The target was the CheW-like domain-containing protein from Virgisporangium.

Target sequence: MNTNERLAELQRVFDASFALPPTPRDDDLIDLLAVTADADSLAVPLAAMAGLAADRSVTPLPGSPPDLLGVAGLRGHLVPVYDLARVLDPRRASRTNGSATVRWLVLAAGTPSFAVAVDRVDGHLRVPRDAIAEPAAGAHTATGPVVHTADGPRPVIDLTAVRHRITARVPAEET

Starting minibinder sequence: MSFDSSDFFISAEDIIAILTFFGERNDDFSPDDFEEFFDYLYEELKNHGLSDDAAEELVSIFRSLMRQRRRRRRRR

Predicted complex (target, then binder):
């Protein structure tokens, strides 16, 4: 098989991988997306995500809280977009961002829909479940669950907890 | 891979498929075969609406996953 035939075969195999049914995952292993938000190295469970978007325009909303960047159109729907670093630490200084375009949006699974903006997608992690669920034994930890990687610890983000935090700021009687 | 023309979005299921492809699949292809494929992917991502920087960032992640797979197979 010559070089052109090998490239074409690789393209075909890659494209075909998206048409296959999902392979059953090992329940003992957790897939995480490694991301950077501001100065924080974090991890987001893939099971908690609906998807990932890039280079998306975000329309600011007047009078919004500082962590709400605005709304973006994702798959034909408008969703609110939050700055993940400021959701996690509301005292974080505003980052200088003169662009309305956000490099990476992580769309959370579940309802109500929302997305979090991150600055980089650093890679993929696949770790044993017990590497995440075990804070230091017998200790009350303020850090929450972390995963340890070659480039240091990454706190694992709970998108359900993020959803509760952002939703709690909206008065319930307005539903 | 399901790329919309001017609005890049990829589902979490497709992300897993990509990561599996680059991290765990296709022992039949050499590193040189993959380097040509990464050039192809870079152009396809840009054609589907990613900026130069975002496309390069994604391809860099895929390239890194392939290198990690090779190191593990060499048992180092």
């Amino acid at each position: 098989m010559n070089t052109n035939e090998r490239l074409a075969e690789l393209q075909r195999v890659f494209d075909a991988s998206f048409a296959l049914p999902p392979t059953p995952r090992d329940d003992d292993l957790i897939d995480l997306l490694a991301v950077t938000a501001d100065a924080d190295s974090l991890a987001v469970p893939l099971a908690a995500m609906a998807g990932l978007a890039a280079d998306r325009s975000v329309t600011p909303l007047p009078g919004s809280p500082p962590d709400l960047l605005g709304v973006a159109g994702l798959r034909g729907h408008l969703v609110p977009v939050y700055d993940l670093a400021r959701v996690l630490d509301p005292r974080r200084a505003s980052r200088t961002n003169g662009s309305a375009t956000v490099r990476w949006l992580v769309l959370a699974a579940g309802t109500p829909s929302f997305a979090v903006a991150v600055d980089r997608v650093d890679g993929h992690l696949r770790v044993p479940r017990d590497a995440i669920a075990e804070p230091a034994a017998g200790a009350h930890t303020a850090t929450g669950p972390v995963v340890h990687t070659a480039d240091g610890p990454r706190p694992v983000i709970d998108l359900t907890a993020v959803r509760h935090r952002i939703t709690a700021r909206v008065p319930a009687e307005e539903t | 891979m399901s790329f919309d023309s001017s609005d890049f979005f990829i589902s979490a299921e497709d992300i897993i498929a990509i990561l599996t492809f680059f991290g765990e699949r296709n022992d039949d292809f050499s590193p040189d075969d993959f380097e040509e494929f990464f050039d192809y992917l870079y152009e396809e991502l840009k054609n589907h609406g990613l900026s130069d920087d975002a496309a390069e960032e994604l391809v860099s992640i895929f390239r890194s996953l392939m290198r990690q797979r090779r190191r593990r197979r060499r048992r180092r």

All structures and binding effects described here were computed rather than measured, so however plausible, they remain predictions.

## Position 18

Mutating I to L at position 18, in the binder's first helix, left the ranking about the same. Both side chains rested against target F14 and F18, suggesting that this aromatic patch accepted either shape. The starting design remained the current lead.

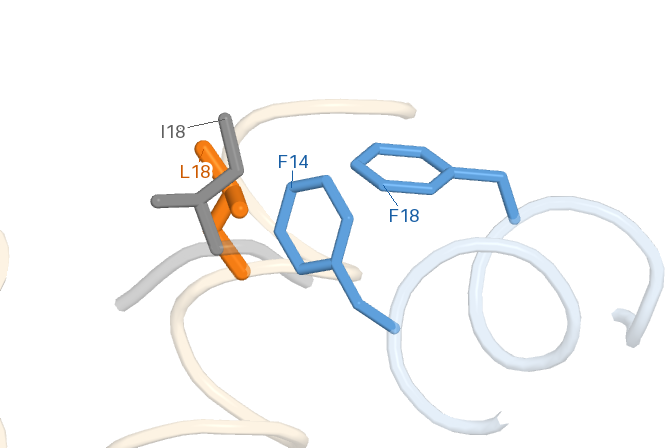
I to L at position 18 beside target F14 and F18, with the old side chain gray, the new one orange and target residues blue. Dashes in these pictures mark polar contacts in a single prediction; only those that persist from model to model count as bonds in the text.

## Positions 16 and 54

Together, I to L at position 16 and A to Q at position 54 were expected to enhance affinity greatly. In the first helix, residue 16 moved from target L46 to D31. In the third, the alanine had only grazed target D55, R103 and W104, whereas glutamine hydrogen-bonded to D55 and the R103 backbone and lay against R103 and W104. Its longer, polar side chain plausibly helped, although neither mutation was tested alone. Both were carried forward.

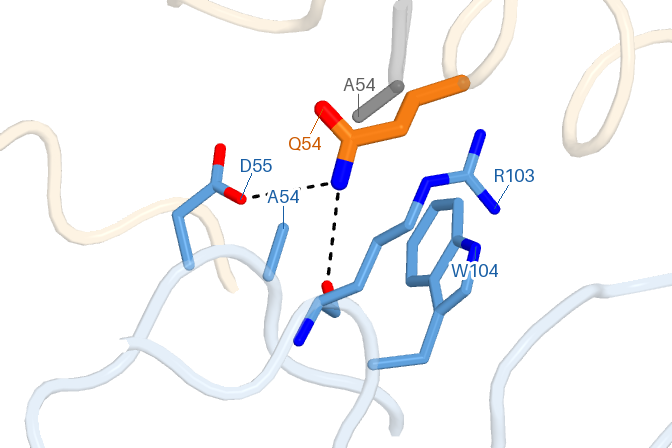
A to Q at binder position 54, with target A54, D55, R103 and W104.

## Position 7

A variant with D to N at position 7 ranked level with the current lead and was not kept. This loop residue traded a backbone hydrogen bond to target R56 for packing against it, so its negative charge seemed to matter little.

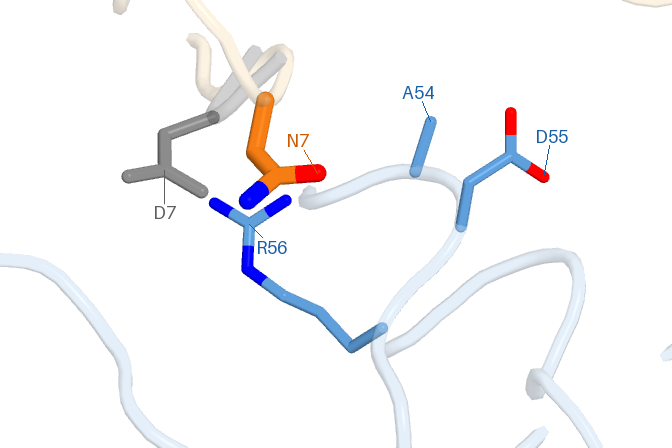
D to N at position 7 near target A54, D55 and R56, with the old binder overlaid on the new pose.

## Position 23

With G to E at position 23, the design ranked better. Glycine had made no lasting contact from the first helix, while glutamate formed salt bridges with target R25 and R126. Pairing an acid with these arginines probably explained the gain, perhaps aided by new packing of binder F21, F29 and F37 on the target's N-terminal helix. This variant became the current lead.

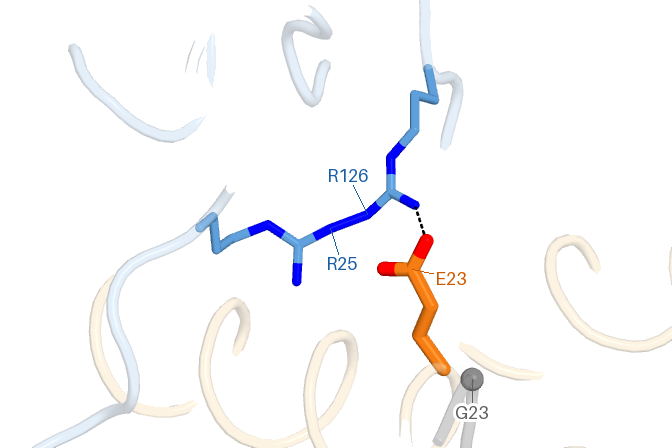
G to E at position 23 with target R25 and R126, the old binder overlaid on the new pose.

## Positions 9 and 12

Combining F to Y at position 9 with A to E at position 12 was expected to reduce affinity sharply, and the binder could not be placed reliably. In the current lead, F9 extended from a short strand onto target G51, L52, A53, R75 and L107, while binder A12 sat against target M49 and shared a backbone hydrogen bond with A50. An added hydroxyl or a larger, charged residue may have fitted poorly, but their effects could not be separated. Both were dropped.

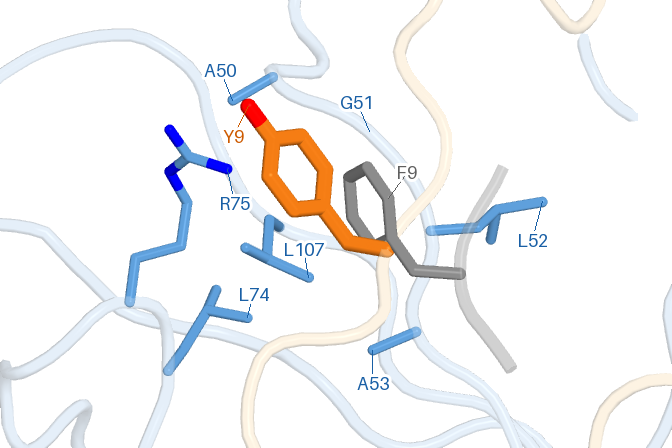
F to Y at position 9 among target G51, L52, A53, R75 and L107.

## Position 20

Little change in affinity was expected from T to Y at position 20. In the first helix, threonine had touched target T23 and hydrogen-bonded to R25; tyrosine instead leaned on P22 and R25. The binder shifted, losing contacts from its F29 and S64, which may have offset the new packing. Threonine stayed.

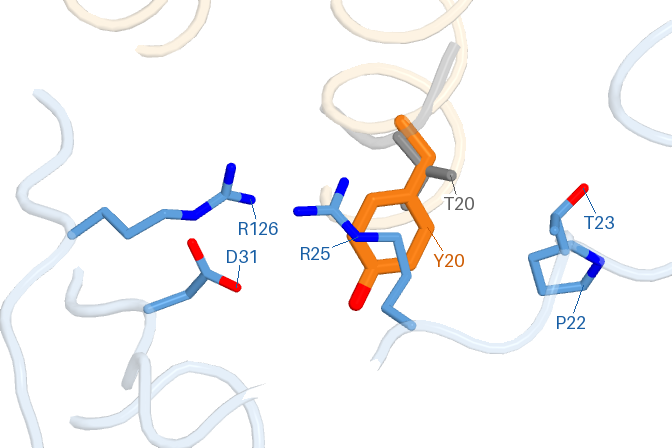
T to Y at position 20 near target P22, T23 and R25.

## Positions 9 and 58

The variant carrying F to H at position 9 and L to F at position 58 ranked far worse and was discarded. No dependable bound arrangement emerged. Histidine may have been too polar for the largely hydrophobic site of binder F9, or phenylalanine too bulky in the third helix, where leucine had only brushed target L52 and W104.

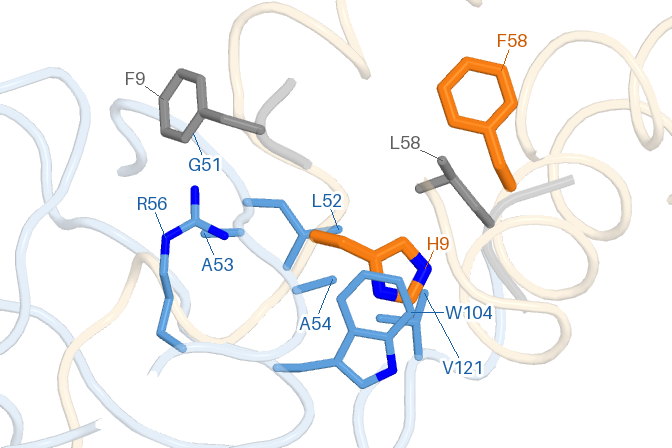
F to H at position 9 and L to F at position 58, overlaid on the earlier pose near target L52, A53 and W104.

## Positions 37 and 57

F to N at position 37, paired with E to W at position 57, was expected to reduce affinity greatly, leaving the binding mode uncertain. In the second helix, F37 had covered target L7, L10, Q11 and F14. In the third, E57 had formed salt bridges with target R103 and R120 and hydrogen bonds with W104 and the V121 backbone. Losing either the hydrophobic cover or the charge could have been responsible. Neither mutation was kept.

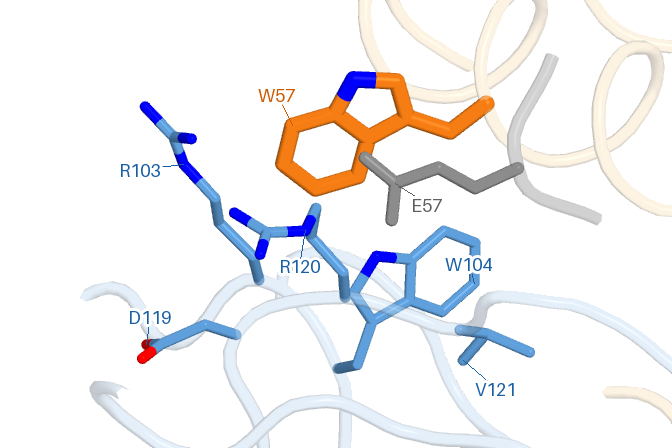
E to W at position 57 with target R103, W104, R120 and V121.

## Positions 37 and 65

The design ranked better with F to I at position 37 and L to A at position 65. Isoleucine retained only the contact with target F14, while alanine in the third helix settled against target H124, which leucine had scarcely reached. Binder Q68 also gained a hydrogen bond to the H124 backbone, and binder L50 met target W104. Smaller side chains may have let the helices seat more closely, though neither could be credited alone. Both entered the current lead.

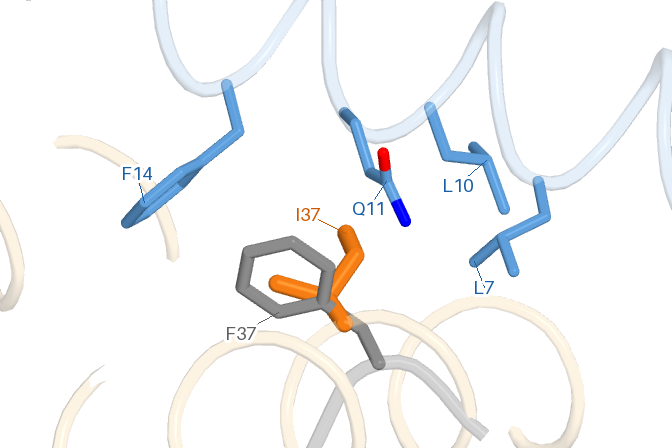
F to I at position 37 beside target L7, L10, Q11 and F14.

## Positions 29 and 58

Introducing F to Y at position 29 and L to Q at position 58 gave a variant that ranked far worse, with no trustworthy placement on the target. Binder F29, in a loop, had contacted target L10, and binder L58 had lain against target W104. Both mutations added polarity at hydrophobic contacts, a possible cause of the decline, and both were rejected.

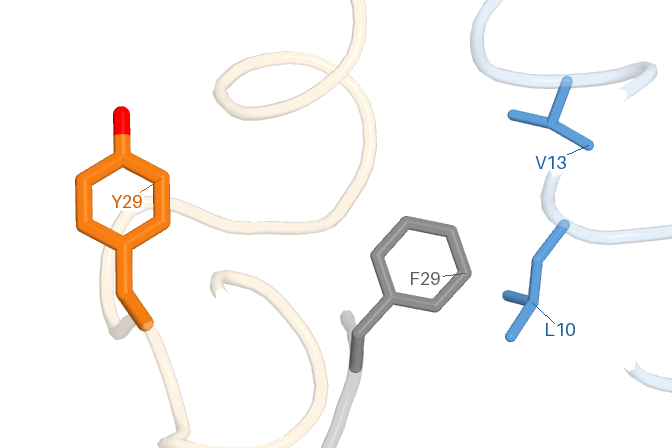
F to Y at position 29 near target L10 and V13, overlaid on the earlier pose.

## Position 1

Changing M to L at position 1 made no appreciable difference to the ranking. Neither residue engaged the target steadily from the binder's N-terminal loop, and methionine was retained.

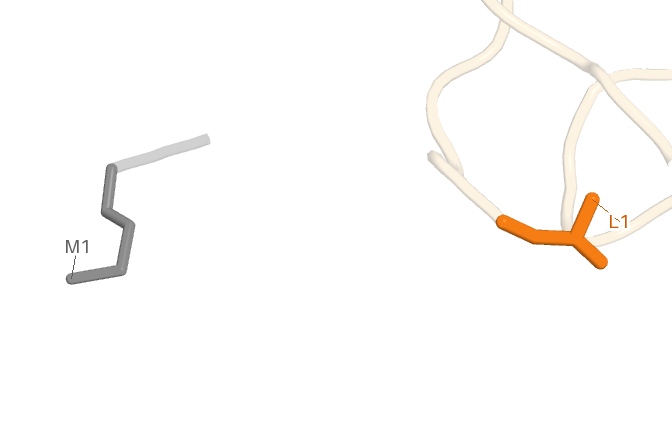
M to L at position 1, with the old binder overlaid on the new pose and no target residue close enough to draw.

## Position 57

On its own, E to D at position 57 was expected to reduce affinity substantially. Aspartate preserved the salt bridge with target R103 but lost the one with R120, along with the hydrogen bonds to W104 and the V121 backbone. Because the charge was unchanged and the side chain just one methylene shorter, reach appeared to be decisive. The current lead kept glutamate.

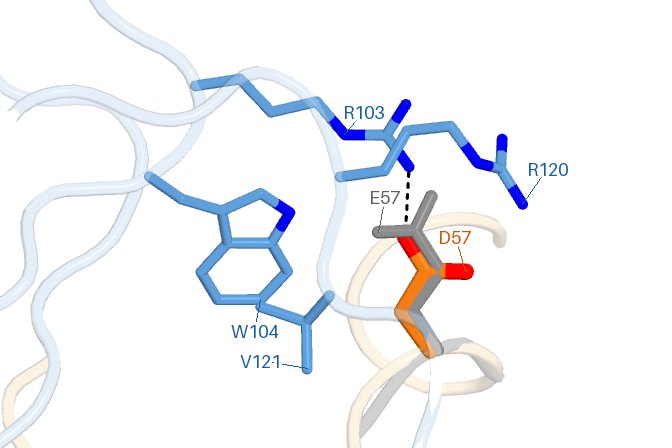
E to D at position 57 with target R103, W104, R120 and V121.

## Position 13

E to D at position 13 ranked about even with the current lead and was not adopted. Neither acid made a persistent target contact from this spot in the first helix, which probably explained why the shortening that mattered at position 57 was tolerated here.

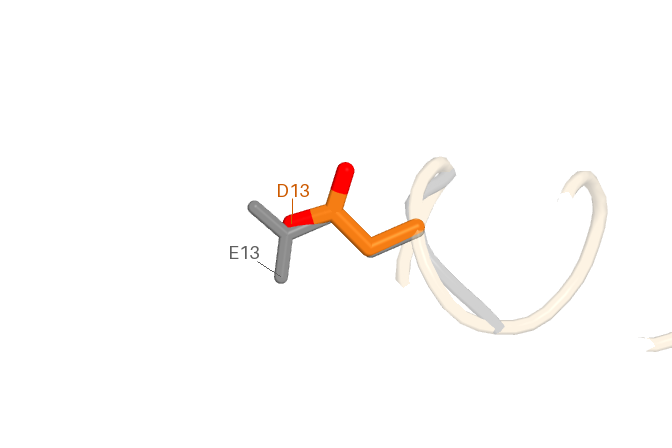
E to D at position 13, with no target residue near enough to show.

## Positions 12 and 20

Predicted affinity hardly moved with A to T at position 12 and T to A at position 20. Binder T12 kept the backbone hydrogen bond with target A50, touched L46 and hydrogen-bonded to the M49 and G51 backbones. Meanwhile, binder residue 20 lost its hydrogen bond to target R25, and binder L16 lost some packing. Gains and losses may have cancelled, and the current lead stood.

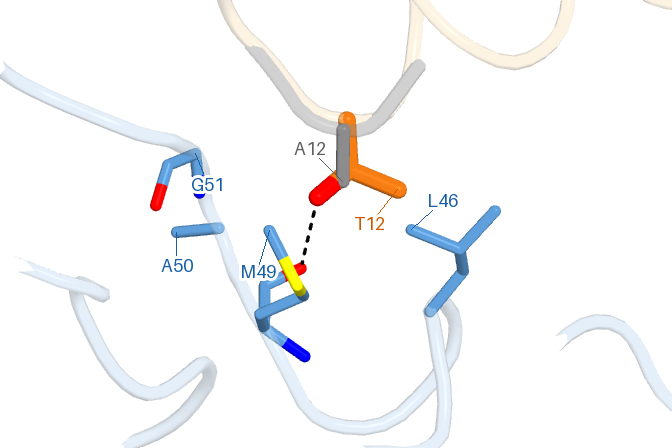
A to T at position 12 beside target L46, M49, A50 and G51.

## Positions 23 and 33

A variant with E to K at position 23 and D to L at position 33 ranked worse and was set aside. Lysine paired with target D31, but gave up the salt bridges to R25 and R126 and brought positive charge close to R126. In the second helix, leucine removed the salt bridge to target R6. Either electrostatic change could have contributed.

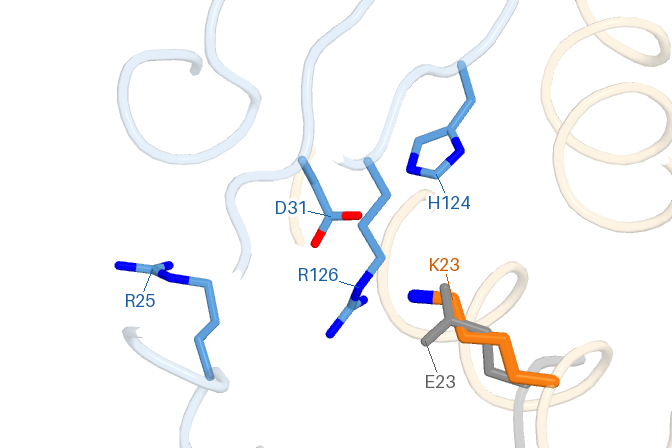
E to K at position 23 with target R25, D31, H124 and R126.

## Positions 12 and 33

A to V at position 12 with D to V at position 33 left expected affinity essentially unchanged, and neither was kept. Binder V12 preserved alanine's contacts and reached target L46, which binder I15 and L16 no longer touched. Binder V33 lost the salt bridge to target R6 at no evident net cost, hinting that the previous variant suffered mainly from the charge reversal at position 23.

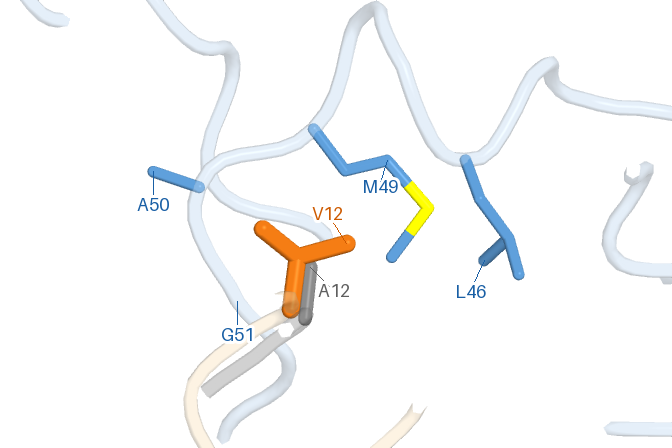
A to V at position 12 beside target L46, M49, A50 and G51.

## The best design and what the predictions favored

The best design ranked far better than the start. It carried I to L at position 16, G to E at position 23, F to I at position 37, A to Q at position 54 and L to A at position 65.

Final sequence: MSFDSSDFFISAEDILAILTFFEERNDDFSPDDFEEIFDYLYEELKNHGLSDDQAEELVSIFRSAMRQRRRRRRRR

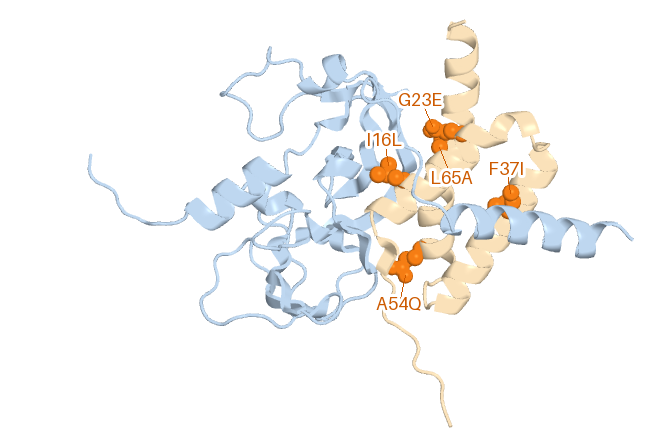
The whole final complex, with the target pale blue, the binder pale orange and side chains that differ from the start as orange spheres.

The predictions favored polar side chains long enough to reach their partners: glutamate at binder position 57 for target R103, W104 and R120, glutamate at 23 for target R25 and R126, and probably glutamine at 54 for target D55 and R103. They also favored hydrophobic residues at binder positions 18 and 37 against target F14, and possibly a small residue at 65 beside target H124. Binder positions 8, 10 and 12 supplied backbone pairing, with alanine, threonine or valine tolerated at 12.

On the weaker evidence of paired mutations, the predictions favored keeping binder F9, F29 and L58 rather than making them more polar, and avoiding glutamate at 12 or lysine at 23. The clearest change to avoid was shortening the glutamate at position 57.